Designing a nanobody against a Hyphomicrobium cassette protein

Our target is a putative integron gene cassette protein from unclassified Hyphomicrobium.

Target sequence: MTNEPRHRRTGETLSEVIAQHPNELPYDAVALMHIVPTGRVNFGLTGDALTDYVRRSVRALLEAGAVPVTHIPGNGYEFTYETKYGSTIDEITEGVVKEWLTLPDDPLVLAGEGAWFARPDPKFPKYVKLD

Starting nanobody, numbered sequentially along the chain: QVQLVESGGGSVQAGGSLRLSCAASGVITRSSVMGWFRQAPGKQREFVAAILVRQDIPYYADSVKGRFTITRDNAKNTMYLQMDSLKPEDTAVYYCNAETVYGPRDYDEYWGQGTQVTVSS

The two are predicted to dock like this:
Amino acid sequence: MTNEPRHRRTGETLSEVIAQHPNELPYDAVALMHIVPTGRVNFGLTGDALTDYVRRSVRALLEAGAVPVTHIPGNGYEFTYETKYGSTIDEITEGVVKEWLTLPDDPLVLAGEGAWFARPDPKFPKYVKLD
Amino acid sequence: QVQLVESGGGSVQAGGSLRLSCAASGVITRSSVMGWFRQAPGKQREFVAAILVRQDIPYYADSVKGRFTITRDNAKNTMYLQMDSLKPEDTAVYYCNAETVYGPRDYDEYWGQGTQVTVSS
């Protein structure tokens, strides 16, 4: 039995929350704006503990088949694949974390500047549409 | 298309309370950030509070922390700002804001028309 931090509202453990991030992928993209505030506010994480939680969360999404995405210029509803982080799970995870650590601690900055992850959809190979 | 309608403004004495509402029509997505800004006469519009729709995590300007509470009722598609311990410095037009973020640098932004809050000594 571990003494993991628990979510201040739901009582879920940190490991349970990390394992649940991929459950959103059938419905919505998952971004650092969803991941980082949860760790910082709902679990009280800072410093290396917050960074470890973010790494584990990104890895969980990638292991579940998500890929980094960016938008199609001039269309606010569609994504395409983001390749700047590399191609392996390790490369993408470290690239995402390195980028995030340069950003102000502001959820709107995370939304605009941080990574977004979505499941590839064979029906929309160039585009992922948010619900 | 999202339309935002504020209500609940008015006049109160210092130390009093008001509750603002922001009813949204149209789709507020799970990646939306909703919030309140205010503008006093002769001043620039300033951030008051925001809420992350998906996680239900509130954020506050330092000047209102501990006095104001932002909440959201998903079923009514309505956001609230409970304002307690009001001060004359809180006098302003309060604006509801919604930002639906779809990706890096890609969002739709919506504003209400504003509701006046006046706090007298």
């Amino acid at each position: 039995m571990t003494n993991e931090p628990r979510h201040r509202r739901t009582g879920e453990t940190l490991s349970e929350v990390i394992a649940q991030h991929p459950n959103e992928l059938p419905y919505d993209a998952v971004a650092l704006m969803h991941i980082v505030p949860t760790g910082r506010v709902n679990f009280g994480l800072t410093g290396d503990a917050l960074t470890d939680y973010v790494r584990r969360s990104v890895r969980a999404l990638l292991e579940a088949g998500a890929v980094p995405v960016t938008h199609i210029p001039g269309n606010g509803y569609e994504f395409t694949y983001e390749t700047k982080y590399g191609s392996t799970i390790d490369e993408i995870t470290e690239g995402v974390v390195k980028e995030w650590l340069t950003l102000p601690d502001d959820p709107l900055v995370l939304a605009g500047e941080g990574a977004w992850f979505a499941r590839p959809d064979p029906k929309f190979p160039k585009y992922v549409k948010l619900d | 298309q999202v339309q935002l309608v504020e209500s609940g403004g008015g006049s109160v004495q210092a130390g009093g309370s008001l509750r603002l509402s922001c009813a949204a029509s149209g789709v507020i997505t799970r990646s939306s950030v909703m919030g309140w800004f205010r503008q006093a006469p002769g001043k620039q519009r300033e951030f008051v509070a925001a809420i992350l729709v998906r996680q239900d995590i509130p954020y506050y300007a330092d000047s209102v922390k501990g006095r104001f509470t932002i909440t959201r009722d998903n079923a009514k598609n309505t956001m609230y700002l409970q304002m307690d311990s009001l001060k004359p410095e809180d006098t302003a037009v309060y604006y509801c804001n919604a930002e639906t973020v779809y990706g890096p640098r890609d969002y739709d932004e919506y504003w209400g028309q504003g509701t006046q809050v006046t706090v007298s000594s």

The structures and binding effects here may be plausible, but all are computed rather than measured.

1. With the starting nanobody as our baseline, we try alanine in place of Val33, lysine in place of Tyr59 and glutamate in place of Asp106. Predicted binding is greatly reduced. The original residues rest against target Leu108, Pro107 and His71, respectively. The candidate cannot be placed reliably on the target, so we cannot apportion the loss.

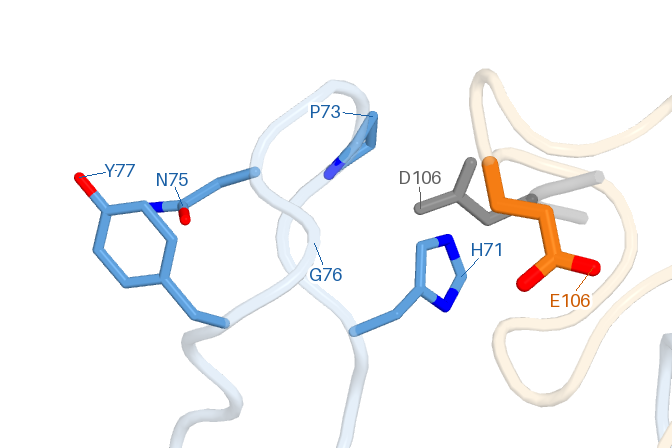
Glutamate (new, orange) in place of Asp106 (old, gray), with target His71, Asn75 and Tyr77 in blue. Here and below, any dashes link polar atoms that lie close in one sampled model; some don't hold up in repeat predictions, and the text doesn't count them.

2. With glycine in place of Ser31 and serine in place of Asp106, the nanobody is predicted to bind worse. Ser106 still lies against target His71, but glycine lacks Ser31's hydrogen bond to target His34, a possible cause.

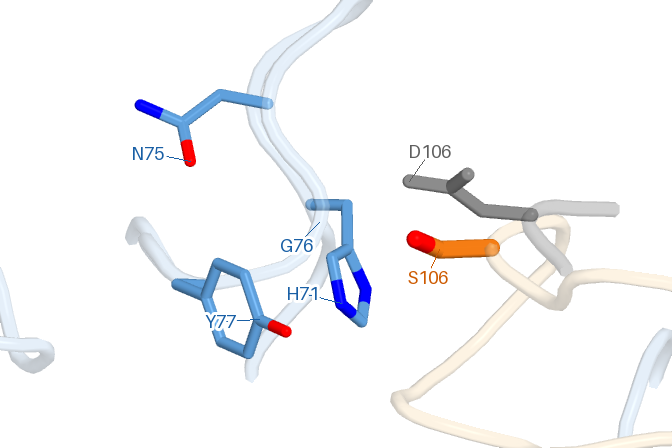
Serine in place of Asp106, with target His71, Asn75 and Tyr77.

3. Next we take lysine in place of Arg105 and serine in place of Asp106. Predicted binding is improved, and this becomes the baseline. Where arginine only grazes the target, lysine forms a salt bridge with its Glu113, and Ser106 adds a hydrogen bond to target His71. Together these may outweigh the lost bridge between binder Arg30 and target Asp28.

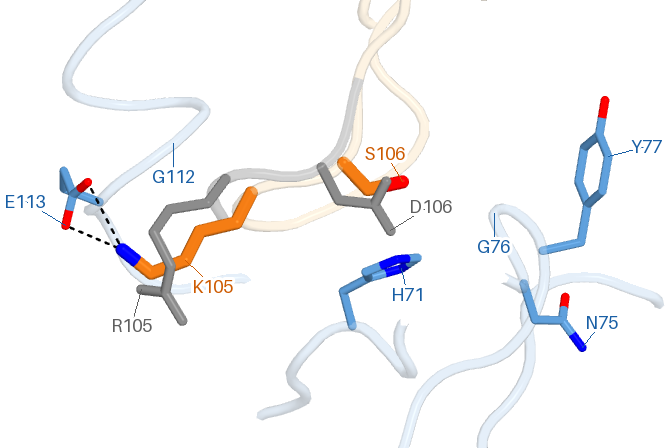
Lysine in place of Arg105 and serine in place of Asp106, with target His71, Gly112 and Glu113.

4. Phenylalanine in place of Tyr59 and leucine in place of Pro104 give a predicted loss. Phe59 keeps target Pro107 and adds Leu108, but Leu104 gives up proline's seat against target Thr70, His71, Phe79 and Trp116. The nanobody shifts, losing hydrogen bonds from its Ser31 and Arg54. Proline's rigid ring may help position the CDR3 loop.

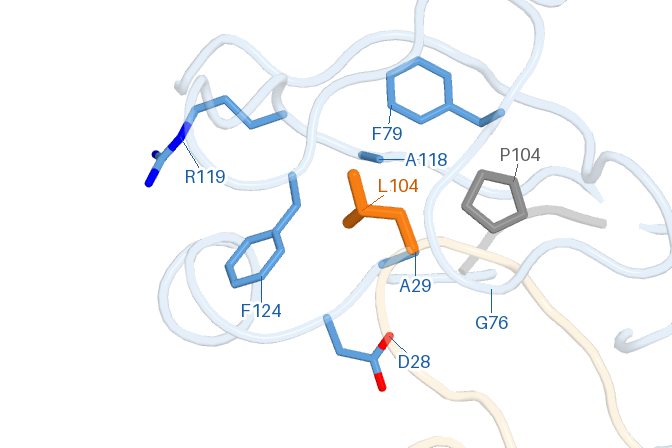
Leucine in place of Pro104, with target Asp28, Gly76 and Phe79 and the old binder overlaid on the new pose.

5. With leucine in place of Thr29 and arginine in place of Lys105, the modelled interaction gets weaker. Neither residue at binder position 29 makes a lasting contact, and arginine keeps the bridge to target Glu113. The contacts leave this result unexplained.

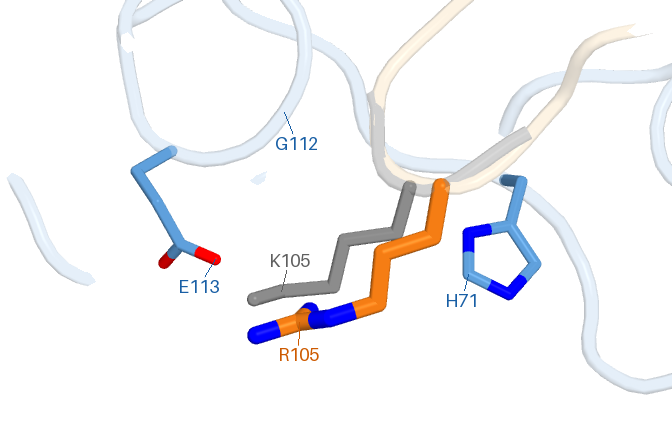
Arginine in place of Lys105, with target His71, Gly112 and Glu113.

6. Aspartate in place of Tyr102 and alanine in place of Pro104 bring a large predicted loss. Alanine preserves proline's packing, whereas aspartate only brushes target Gly76 and Tyr77, where tyrosine sits snugly. Binder Lys105 also loses its salt bridge. Trading an aromatic ring for a negative charge near target Asp28 may be the costlier substitution.

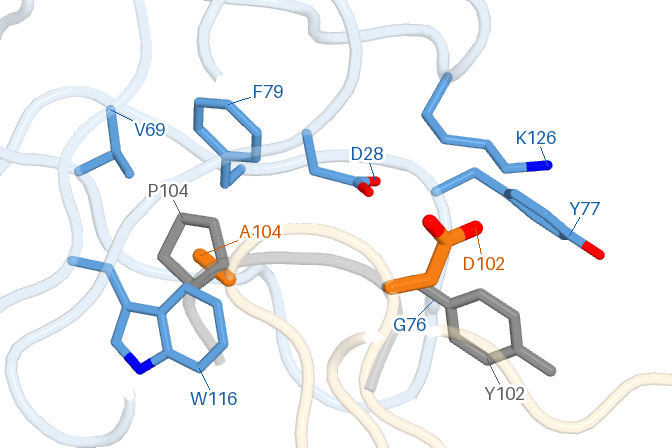
Aspartate in place of Tyr102 and alanine in place of Pro104, with target Asp28, Tyr77 and Trp116 and the old binder overlaid on the new pose.

7. This candidate has lysine in place of Arg54 and serine in place of Tyr59. Predicted binding is reduced. Arg54 pairs with target Asp28 and hydrogen-bonds to target His34 and the Ala29 backbone, while Tyr59 covers target Pro107. Neither replacement holds a contact, suggesting that arginine's branched head and tyrosine's ring offer more than a charge and a hydroxyl.

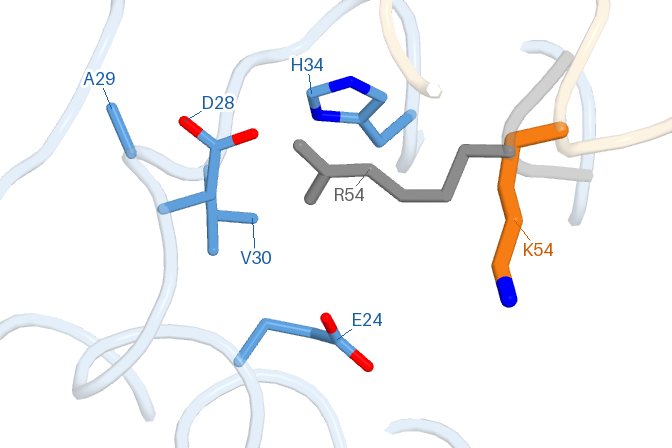
Lysine in place of Arg54, with target Glu24, Asp28, Ala29 and His34.

8. Now come arginine in place of Glu99, phenylalanine in place of Val101 and serine in place of Asp108. The candidate is predicted to bind better and becomes the baseline. Phenylalanine extends valine's contact with target Trp116 to Met33 and Ala111, plausibly burying more nonpolar surface. Binder position 99 lets go of target Leu108, and binder position 108 stays unengaged, though their altered charges could contribute.

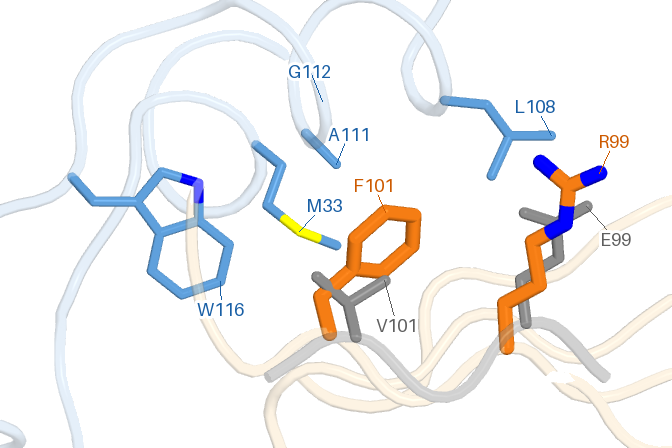
Phenylalanine in place of Val101 and arginine in place of Glu99, with target Met33, Leu108, Ala111 and Trp116.

9. Serine in place of Asp56 and aspartate in place of Gly103 weaken the modelled interaction. Unlike glycine, Asp103 bonds to target His71 and Lys126, but its loop neighbours lose contacts with target Met33, Gly76 and Gly112. Asp56's salt bridge to target Arg9 also disappears, so either substitution could be responsible.

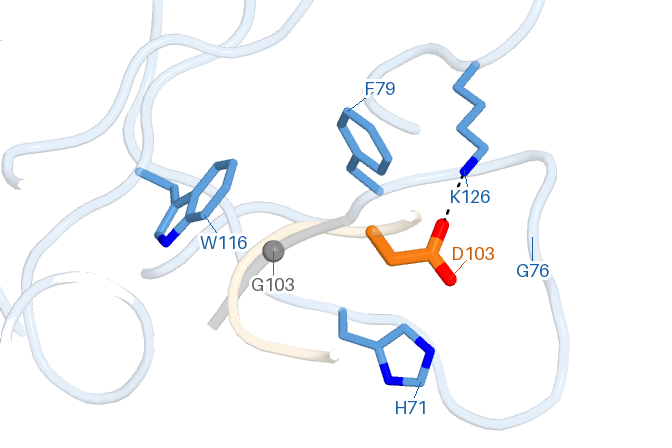
Aspartate in place of Gly103, with target His71, Trp116 and Lys126.

10. We try methionine in place of Val33, serine in place of Phe101 and glutamine in place of Pro104. Predicted binding is essentially unchanged, and the baseline stays. The methionine reaches target Pro107 and Leu108. Ser101 trades some packing for hydrogen bonds to target Tyr77 and Ala111, while Gln104 leaves proline's site to bond with target residues including Lys84 and Tyr85. Gains and losses appear to cancel.

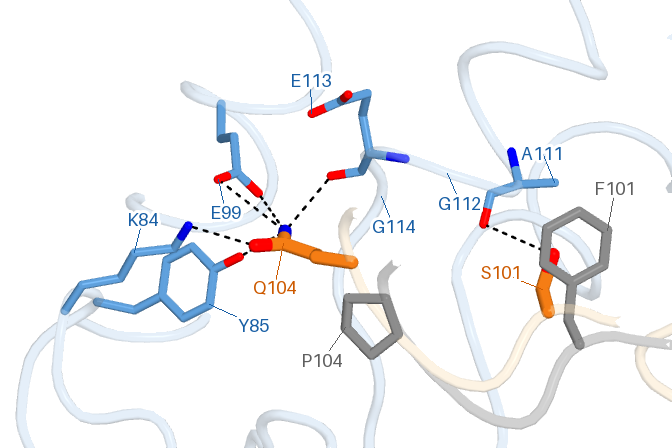
Glutamine in place of Pro104 and serine in place of Phe101, with target Lys84, Tyr85, Ala111 and Glu113.

11. Serine in place of Asp56 and leucine in place of Phe101 leave predicted binding about level, and neither is kept. Leucine covers the same nonpolar target residues as phenylalanine. The bridge to target Arg9 goes at little apparent cost, which points toward Asp103 as the problem in candidate 9.

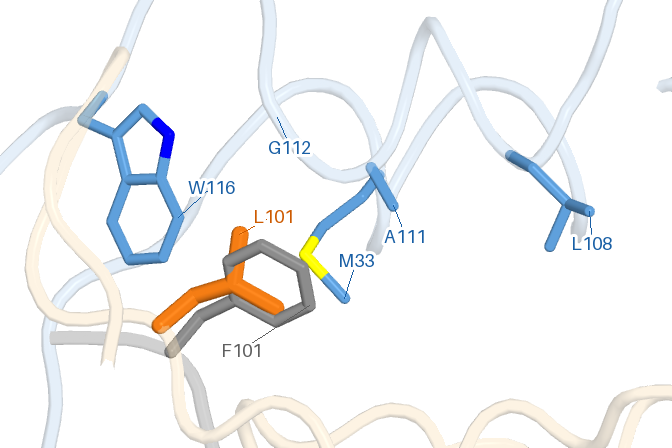
Leucine in place of Phe101, with target Met33, Ala111 and Trp116.

12. With leucine in place of Ser31 and alanine in place of Ile57, the nanobody is predicted to bind far worse. Leucine touches target His34 but cannot supply serine's hydrogen bond. Alanine keeps target Val41 but falls short of Pro37 and Asn42. Both losses may matter.

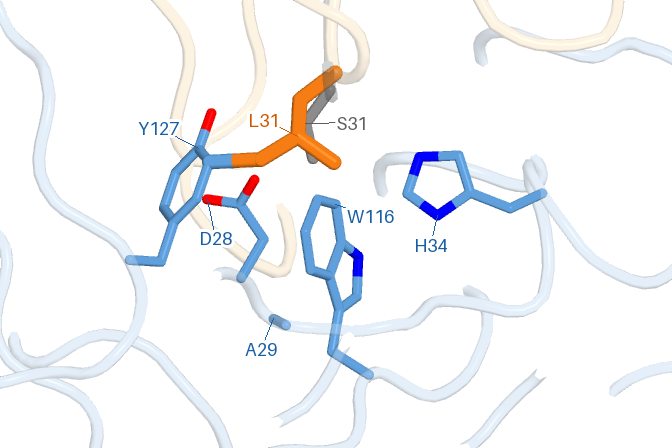
Leucine in place of Ser31, with target Asp28, His34 and Trp116.

13. Glutamine in place of Thr100 and serine in place of Tyr107 yield a predicted gain, and both enter the baseline. Neither position holds on to the target before or after, so direct contacts offer no explanation. An effect on loop shape is one possibility.

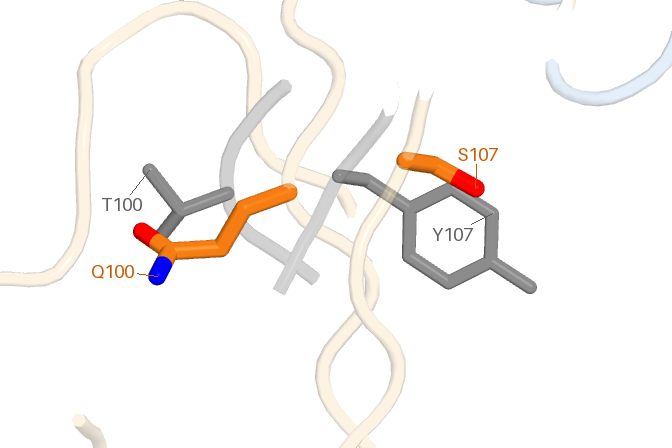
Glutamine in place of Thr100 and serine in place of Tyr107, with no target residue near enough to draw.

14. With tyrosine in place of Gly103 and alanine in place of Ser108, the modelled interaction gets much weaker. Binder position 108 remains unengaged. Tyrosine gains packing against target Val69, Tyr77 and Phe79, but target His71 loses its contact with binder Tyr102 and its hydrogen bond with binder Ser106. The bridge to target Arg9 also breaks. As in candidate 9, replacing glycine may disturb the loop.

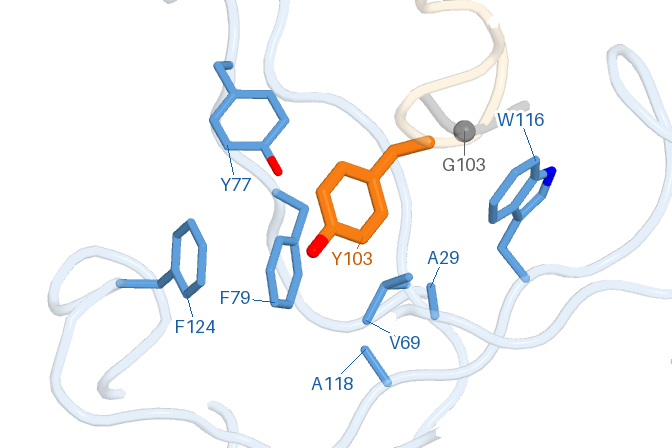
Tyrosine in place of Gly103, with target Val69, Tyr77 and Phe79.

15. Here we have threonine in place of Ser31, lysine in place of Tyr59 and lysine in place of Ser106. Predicted binding is sharply reduced. Packing persists at each position, but the serines' hydrogen bonds to target His34 and His71 vanish. Those losses, or a charge beside the target's nonpolar Pro107, could account for it.

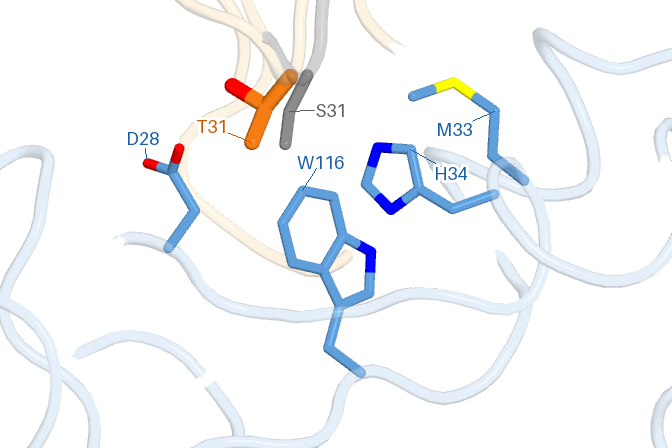
Threonine in place of Ser31, with target Met33, His34 and Trp116.

The best design overall is candidate 13, which also carries the substitutions of candidates 3 and 8. It differs from the start only in CDR3 and is predicted to bind far better, with a confidently modelled interface.

Final sequence: QVQLVESGGGSVQAGGSLRLSCAASGVITRSSVMGWFRQAPGKQREFVAAILVRQDIPYYADSVKGRFTITRDNAKNTMYLQMDSLKPEDTAVYYCNARQFYGPKSSSEYWGQGTQVTVSS

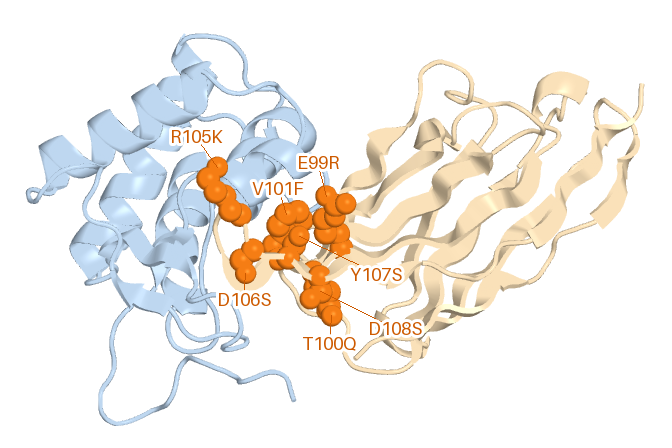
The final complex, with the target pale blue, the binder pale orange and side chains that differ from the start as orange spheres.

So what does this target want? In CDR1 and CDR2, the predictions favor a small hydroxyl at binder position 31 for target His34, and arginine at 54 for that histidine and the acidic Glu24 and Asp28. They also favor isoleucine at 57 and tyrosine at 59, against target Pro37 and Pro107 respectively.

In CDR3, they favor a sizeable hydrophobic residue at 101 against target Trp116, an aromatic ring at 102 against target Tyr77, and glycine and proline at 103 and 104, although a more polar combination at 101 and 104 draws level in candidate 10. Lysine at 105 suits target Glu113, and serine at 106 suits target His71.

The predictions argue against adding a side chain at binder position 103, placing an acid at 102 or lysine at 59, and giving up the hydrogen bonds to the target's histidines. Because every candidate combines substitutions, each of these preferences remains an inference.